Researcher: The target is a bacterial lipoyl-binding domain-containing protein.

Target sequence: MSSAGQILVVVPDLGDSVTEATLTHWLAAVGTIVESGEAIAEVEAEKVNIEIPVDTRVRIDRHLVAEGDRVIIGAAIAEVTPVD

Starting nanobody: EVQLLESGGGLVQPGGSLRLSCAASGRISDSYSIGWFRQAPGKGREFVATILLRFGVKYYGDSVKGRFTISRDNSKNTAYLQMNSLRAEDTAVYYCAAAKSQYSIYVSSEYYDYWGQGTQVTVSS

Here is the predicted structure of the unmutated complex.
């Protein structure tokens, strides 16, 4: 567990007046490697779908929420580890 | 190039409060996060708190959650750490740090590119 939880992907600000969203789809499975800027999840708020990307090349270590869960702005949704 | 300078450290009694400032000189864009770490003698740098500048998302280490609050001013050139209910275990040199991150909270010091020189906080009766 020493490297797990070192990088947490979070729900960004989704626009004015939006305080929560629903995580509708995981786009990247646990154990997969995703490139910088690629989306790992989709959230829906106020009939708008927003993809949440990663900042760097990472492996997905864990999903912290399930599809269908409500999430608030700033909630951690995934733990990831940088990959060279 | 970004230079970071902490201030506001000092000696305080247990239960007291201090407010640390991290002033950035140079360009810090909304693509950055600003974090606080602390280092007690003989220990590694412990994650304290971070704020993602673009979205204002805040995240706290477990040992300080509920007692410390990170914030920034609207000019986006200064971050603050309000430290309440201070304990002897909070004694450390506090460092501010910056990294490129918009969607992720980095809780390990190795992911931060820019570091201040540190400011001492001592909690003692």
């Amino acid at each position: 567990m020493s490297s797990a939880g070192q990088i947490l992907v979070v729900v960004p600000d989704l626009g004015d007046s939006v305080t929560e969203a629903t995580l509708t789809h995981w786009l990247a499975a646990v154990g997969t490697i995703v490139e910088s800027g690629e989306a790992i999840a989709e959230v829906e708020a106020e009939k708008v779908n927003i993809e949440i990307p990663v900042d760097t090349r990472v492996r997905i270590d864990r999903h912290l929420v399930a599809e269908g869960d409500r999430v608030i702005i700033g909630a951690a949704i995934a733990e990831v580890t940088p990959v060279d | 190039e970004v230079q970071l300078l902490e201030s506001g450290g000092g000696l305080v009694q247990p239960g007291g409060s201090l407010r640390l400032s991290c002033a950035a000189s140079g360009r810090i864009s909304d693509s950055y996060s600003i974090g606080w770490f602390r280092q007690a003698p003989g220990k590694g740098r412990e994650f304290v708190a971070t704020i993602l500048l673009r979205f204002g998302v805040k995240y706290y280490g477990d040992s300080v959650k509920g007692r410390f609050t990170i914030s920034r001013d609207n000019s986006k050139n200064t971050a603050y750490l309000q430290m309440n209910s201070l304990r002897a275990e909070d004694t450390a040199v506090y460092y501010c740090a910056a990294a490129k991150s918009q969607y992720s909270i980095y809780v390990s010091s190795e992911y931060y590119d820019y570091w201040g020189q540190g400011t001492q906080v001592t909690v003692s009766s």

Modeller: All structures and outcomes here are computed predictions, untested by experiment.

Researcher: The first trial is Y59L+S101D+Y111H. On the target, Leu8 meets the binder's Tyr59, Asp55 hydrogen-bonds to its Ser101, and Ile7 and Pro82 meet its Tyr111. What happens?

Modeller: Predicted affinity is far lower, and no reliable pose emerges. Smaller side chains may cover the hydrophobic residues poorly, and the new aspartate may repel target Asp55.

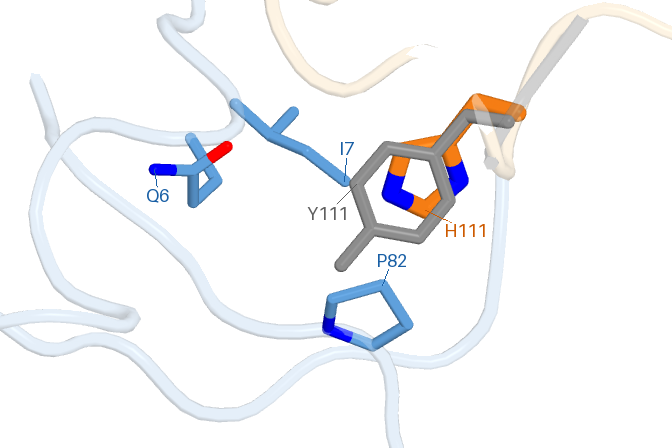
Y111H overlaid on the earlier pose near target Gln6, Ile7 and Pro82, with the old side chain gray, the new one orange and target residues blue. Dashes in these pictures mark polar contacts in a single prediction; the text goes by what most predictions agree on, which may be fewer bonds.

Researcher: Back on the starting design, what about Y59N+Y106F? These tyrosines rest against target Leu8 and Ile7, respectively.

Modeller: The pair is predicted to bind much worse, with its placement uncertain. Asparagine seems a poor partner for leucine, though the hydroxyl lost at binder position 106 could also matter.

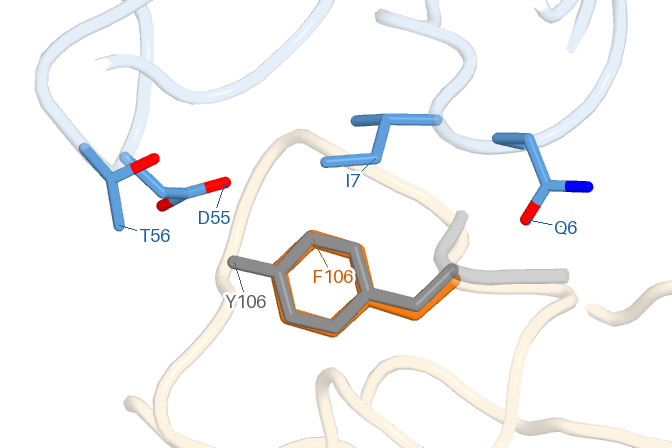
Y106F near target Gln6, Ile7, Asp55 and Thr56.

Researcher: And Q102R+V107G? Binder Gln102 hydrogen-bonds through its backbone to target Asp55, while binder Val107 lies against target Gln6 and pairs with its backbone.

Modeller: This is predicted to weaken binding sharply, leaving no dependable pose. Both new residues could still make those backbone bonds, so the cause may be glycine's flexibility and lost packing, or a poorly accommodated arginine.

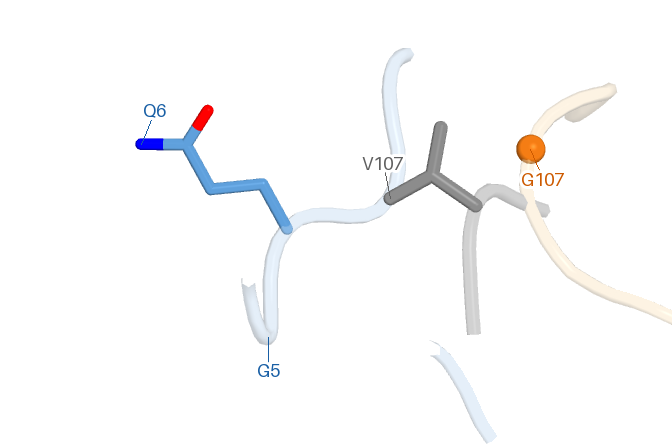
V107G beside target Gly5 and Gln6.

Researcher: Next is Y103R+I105S. The old residues pair their backbones with target Val10 and Leu8, respectively. The tyrosine also contacts target Pro12, Pro53 and Asp55.

Modeller: These substitutions are predicted to be strongly deleterious. The binder cannot be placed with confidence. Arginine probably replaces a flat ring poorly against the prolines, and serine favors an extended strand less than isoleucine does.

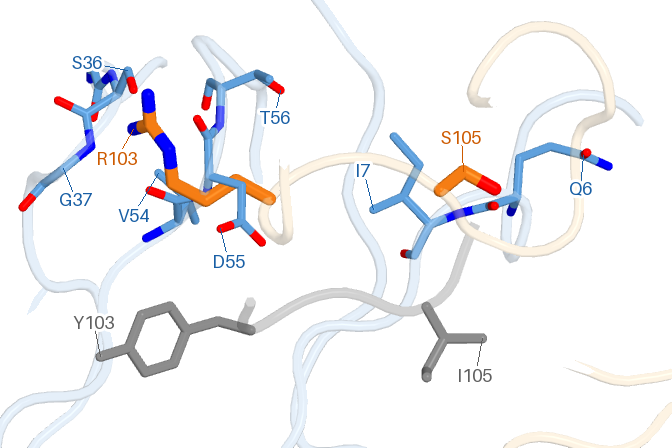
Y103R+I105S overlaid on the earlier pose, with target residues including Ile7, Val54 and Asp55.

Researcher: How about D30S+S101A? Binder Asp30, in CDR1, has no persistent target contact, and Ser101, in CDR3, has that hydrogen bond to target Asp55.

Modeller: Predicted affinity is higher, making this the running best. Binder Ser30 has no lasting contact either, and Ala101 only grazes target Asp55. The serine's bond appears dispensable, but the contacts do not explain the gain.

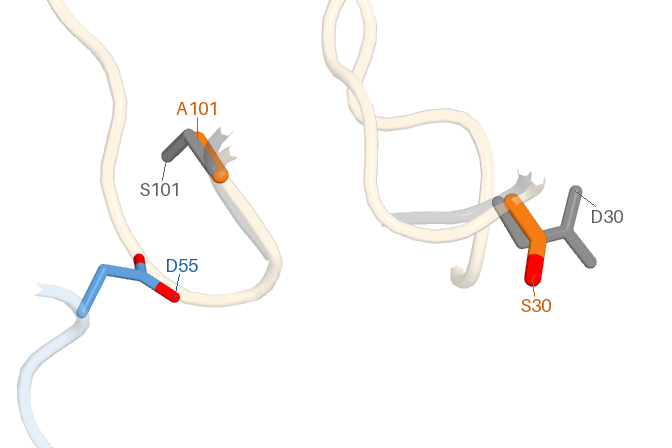
D30S+S101A, with target Asp55.

Researcher: From there, A101H+Y103I replaces that lightly touching alanine and the tyrosine against target Pro12 and Pro53. What follows?

Modeller: The variant is predicted to bind far worse, and its pose is unresolved. Branched isoleucine may fail to reproduce the ring's packing, while histidine may crowd target Asp55.

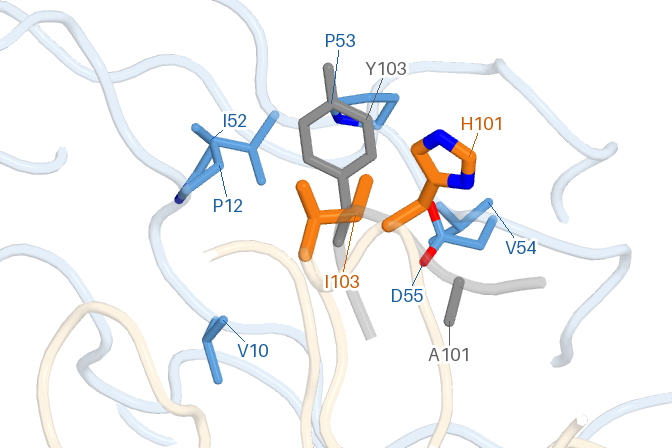
A101H+Y103I near target Val10, Pro12, Pro53 and Asp55.

Researcher: What does L52E+I105K do? Binder Leu52, in CDR2, brushes target Val10, and binder Ile105 shares a backbone hydrogen bond with target Leu8.

Modeller: It is predicted to weaken binding greatly. No convincing complex forms, plausibly because charged side chains would have to shed water beside a hydrophobic target strand.

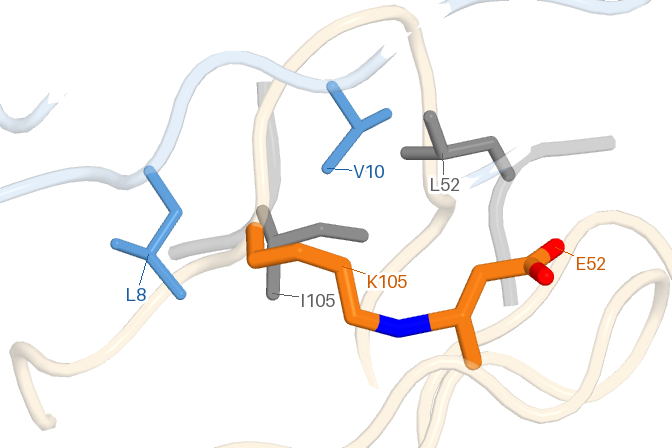
L52E+I105K beside target Leu8 and Val10.

Researcher: Consider F55L+Y103L+S104Y. Binder Phe55 covers target Pro12 and Asp13, binder Tyr103 meets target Pro12 and Pro53, and binder Ser104 bonds to target Asp55 through both backbone and side chain.

Modeller: Predicted affinity is much lower, with no trustworthy pose. The leucines may lose aromatic packing, and tyrosine may be too large for the serine's place.

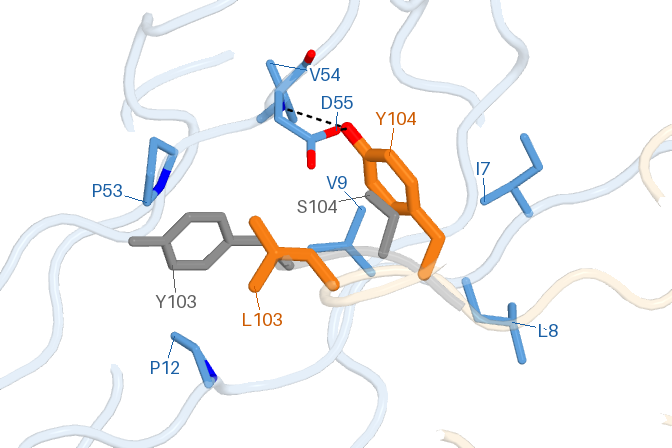
Y103L+S104Y, with target residues including Ile7, Pro12, Pro53 and Asp55.

Researcher: And A101P+Q102E? The alanine just reaches target Asp55, to which the glutamine's backbone is bonded.

Modeller: Together they are predicted to be highly deleterious, and the binding mode becomes unclear. Proline may bend CDR3 out of shape. Glutamate adds a charge near the aspartate, but this trial cannot show whether that matters.

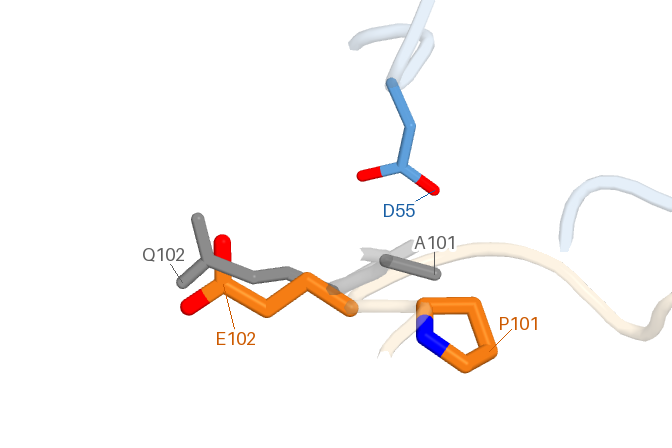
A101P+Q102E beside target Asp55.

Researcher: L52Y+S104G changes the leucine skimming target Val10 and the serine bonded to target Asp55. How does it fare?

Modeller: It is predicted to bind much worse, without a well-defined pose. Glycine could loosen the loop, or the bulky tyrosine could obstruct the approach to the target strand.

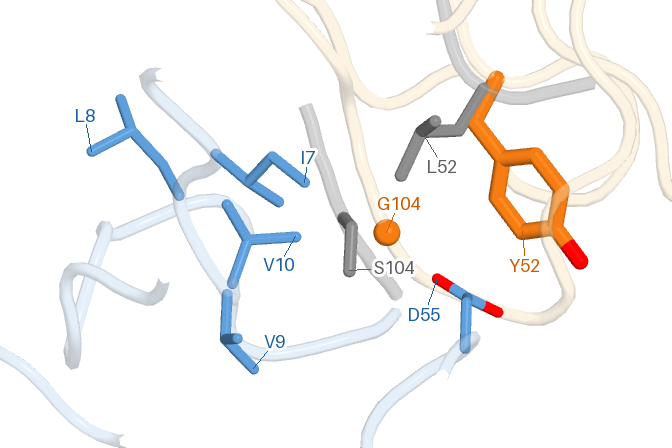
L52Y+S104G overlaid on the earlier pose, near target Ile7 through Val10 and Asp55.

Researcher: What about S29D+I34M+S108G? The binder's Ser29 and Ile34, in CDR1, make no sustained target contact, while its Ser108 rests on target Ala4.

Modeller: This set is predicted to strengthen binding and is carried forward. The binder's Asp29 and Met34 remain off the interface, and its Gly108 lightly touches target Gln6. Binder Val57 now reaches target Pro12, and binder Ile105 reaches target Val10. The loops may settle more closely, though no single substitution can be credited.

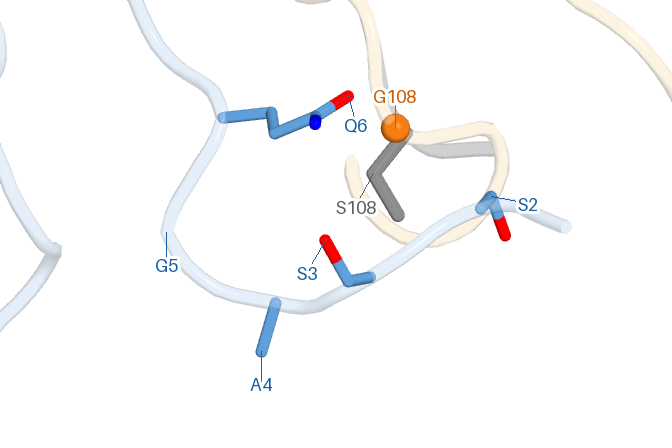
S108G beside target Ser2 through Gln6.

Researcher: On that design, S104Y+Y106W enlarges the serine at target Asp55 and the tyrosine on target Ile7. What is the result?

Modeller: Predicted affinity is far lower, and no credible pose remains. Extra bulk may keep CDR3 too far from the target strand for their backbones to pair.

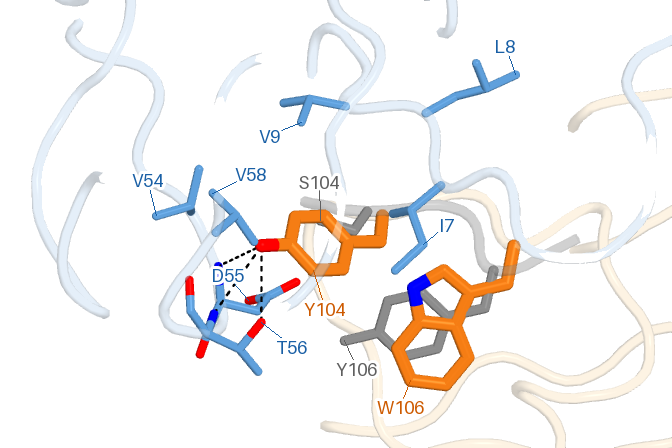
S104Y+Y106W, with target residues including Ile7, Val9 and Asp55.

Researcher: And S33A+A99L? Neither binder residue, Ser33 in CDR1 or Ala99 in CDR3, consistently touches the target.

Modeller: The pair is predicted to bind better and becomes the running best. Neither new residue makes steady contact. Binder Tyr111 gains packing against target Gly5, while binder Val57 leaves target Pro12. Target Asp55 loses its packing with binder Tyr103 and its bond to the side chain of binder Ser104. These shifts do not readily explain the gain, which might come from better internal support for the loops.

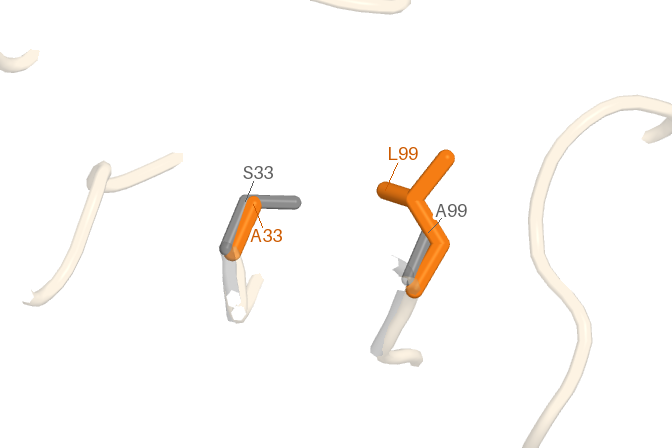
S33A+A99L, with no target residue near enough to draw.

Researcher: Next comes V57I+I105V+V107P. Binder Val57 sits on target Val10 and Gly74. The other two pair their backbones with target Leu8 and Gln6, respectively.

Modeller: The combination is predicted to be neutral, so the running best stands. Binder Ile57 adds target Pro12 and Ile73 to its contacts, and binder Val105 keeps the backbone bond while packing against target Leu8 and Val10. Binder Pro107, lacking an amide hydrogen, loses its bond but lies against target Gly5 and Gln6. Added packing may offset that loss.

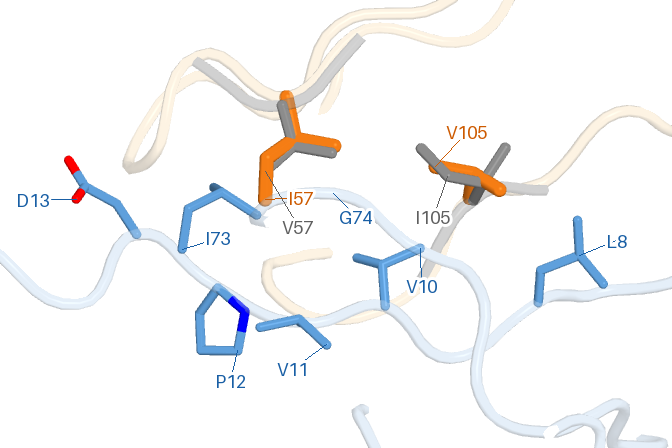
V57I+I105V near target Leu8, Val10, Pro12, Ile73 and Gly74.

Researcher: What of V57T+Y111K? The valine touches target Val10 and Gly74. The tyrosine covers target Gly5, Ile7 and Pro82 and hydrogen-bonds to the backbone of that Gly5.

Modeller: This is predicted to weaken binding severely. Binder Thr57 trades its packing for a bond to the backbone of target Asp13, and binder Lys111 scarcely reaches target Ile7 and Pro82. Binder Tyr103 also slips off target Pro12. Some contacts with target Asp55 and Val10 return, but apparently cannot replace the lost hydrophobic coverage.

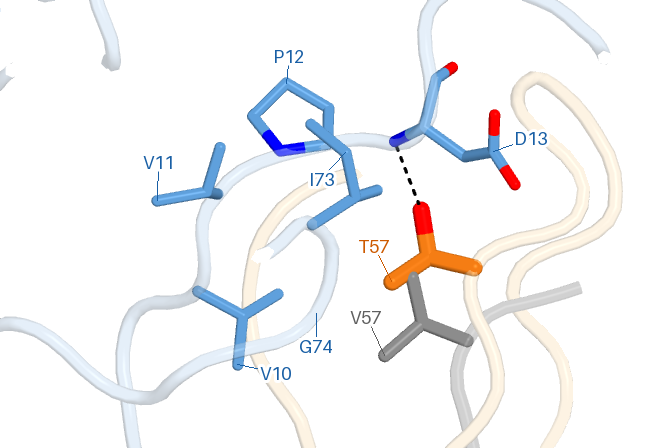
V57T near target Val10, Pro12, Asp13 and Gly74.

Researcher: How about F55L+Y103F? Both rings touch target Pro12, with the phenylalanine also on target Asp13 and the tyrosine on target Pro53.

Modeller: Predicted affinity is lower. Binder Leu55 retains only target Pro12. Binder Phe103 keeps its backbone bonds and lies against target Pro53 and Asp55 but leaves Pro12, while binder Tyr106 gains a bond to target Asp55. Thinner packing around target Pro12 and Asp13 is a plausible cause.

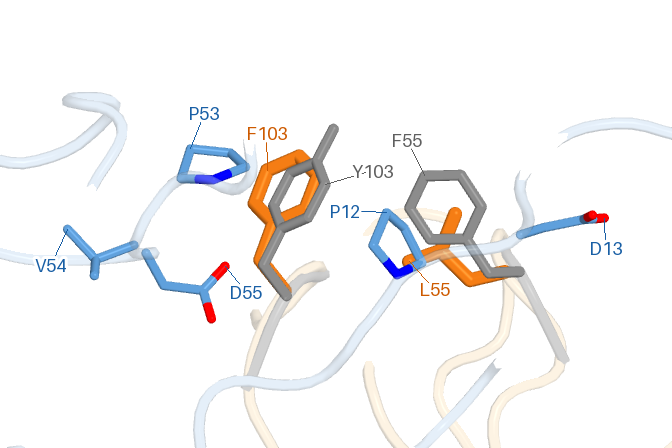
F55L+Y103F near target Pro12, Asp13, Pro53 and Asp55.

Researcher: Q102E+V107L alters two residues whose backbones bond to target Asp55 and Gln6, respectively. What does that do?

Modeller: Predicted affinity is essentially unchanged, and the pair is not kept. Both bonds persist, binder Leu107 also reaches target Leu8, and binder Tyr106 bonds to target Asp55. Backbone contacts probably allow some side-chain freedom. Tolerance of glutamate here points toward proline as the problem in A101P+Q102E, although the surrounding design differs.

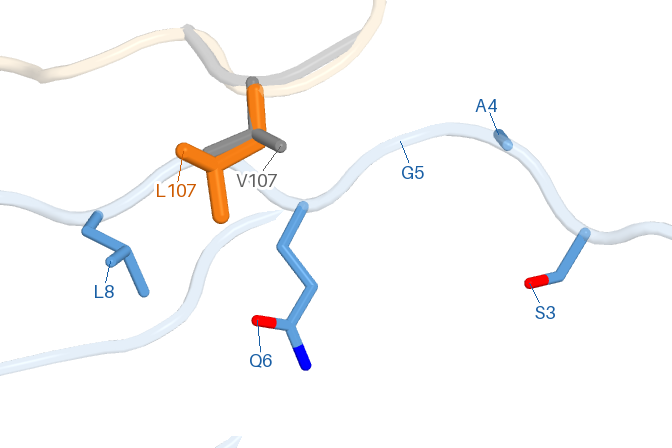
V107L near target Gly5, Gln6 and Leu8.

Researcher: And S104F+Y111V? The serine now holds target Asp55 through its backbone alone, and the tyrosine spans target Gly5, Ile7 and Pro82.

Modeller: The variant is predicted to bind far worse, with no reliable placement. Phenylalanine may crowd the loop, as tyrosine may have done there, and valine is probably too short to span the ring's patch.

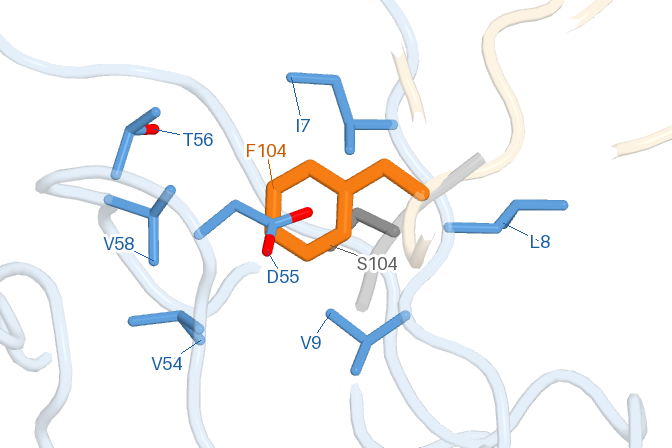
S104F, with target residues including Ile7, Val9, Val54 and Asp55.

Researcher: What about A101N+Y106R+Y111F? The alanine grazes target Asp55, both tyrosines touch target Ile7, and binder Tyr111 also bonds to the backbone of target Gly5.

Modeller: These substitutions are predicted to be strongly deleterious, and the pose is too uncertain to read contacts from. Arginine may suit the isoleucine poorly, and phenylalanine has no hydroxyl for hydrogen bonding, though asparagine could contribute too.

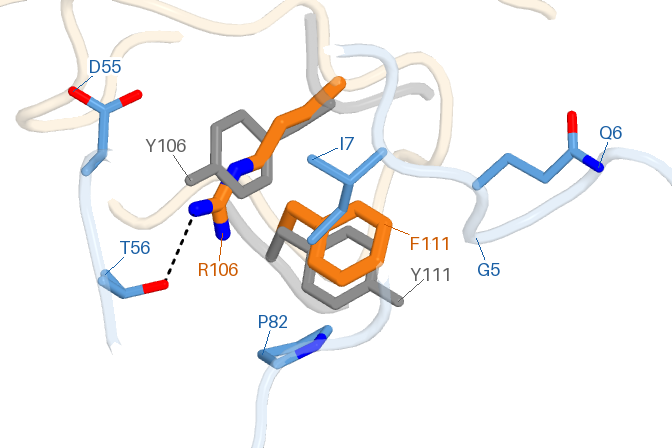
Y106R+Y111F near target Gly5, Ile7, Asp55 and Pro82.

Researcher: Which design is best overall?

Modeller: The one carrying S29D+D30S+S33A+I34M+A99L+S101A+S108G. It is predicted to bind far better than the start, with a confidently modelled interface.

Final sequence: EVQLLESGGGLVQPGGSLRLSCAASGRIDSSYAMGWFRQAPGKGREFVATILLRFGVKYYGDSVKGRFTISRDNSKNTAYLQMNSLRAEDTAVYYCAALKAQYSIYVGSEYYDYWGQGTQVTVSS

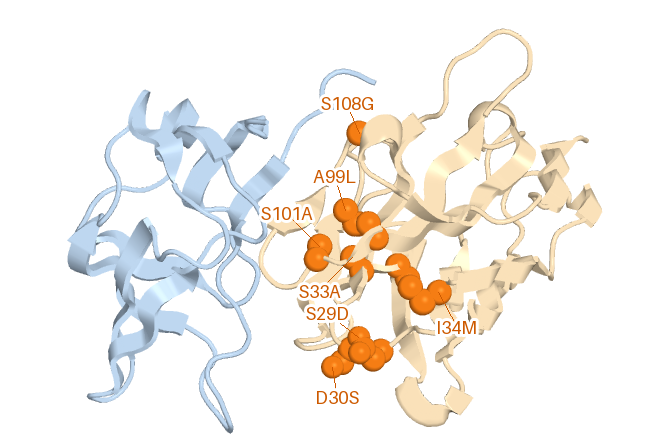
The final complex, with the target pale blue, the binder pale orange and side chains that differ from the start as orange spheres.

Researcher: So what does this target want from a binder?

Modeller: The predictions favor a CDR3 that runs alongside the target's strand, with binder positions 103, 105 and 107 pairing backbones with target Val10, Leu8 and Gln6. The backbone of binder residues 102 to 104 holds target Asp55.

Around this, they favor aromatic and hydrophobic side chains. The binder's Tyr103 covers target Pro12 and Pro53, its Tyr106 and Tyr111 cover target Ile7, and its Phe55, Val57 and Tyr59 meet target Pro12, Val10 and Leu8. In the combinations tried, the binder accepts isoleucine at 57, glutamate at 102, valine at 105, and leucine or proline at 107. Alanine at 101 and serine at 104 are the favored small residues.

The predictions disfavor charges beside the hydrophobic strand, loss of the aromatic rings, bulk at binder position 104, and glycine at 104 or 107, although each lesson rests on combined substitutions. The predicted gains all come from keeping the central contact residues and changing positions at the edge of the interface or away from it.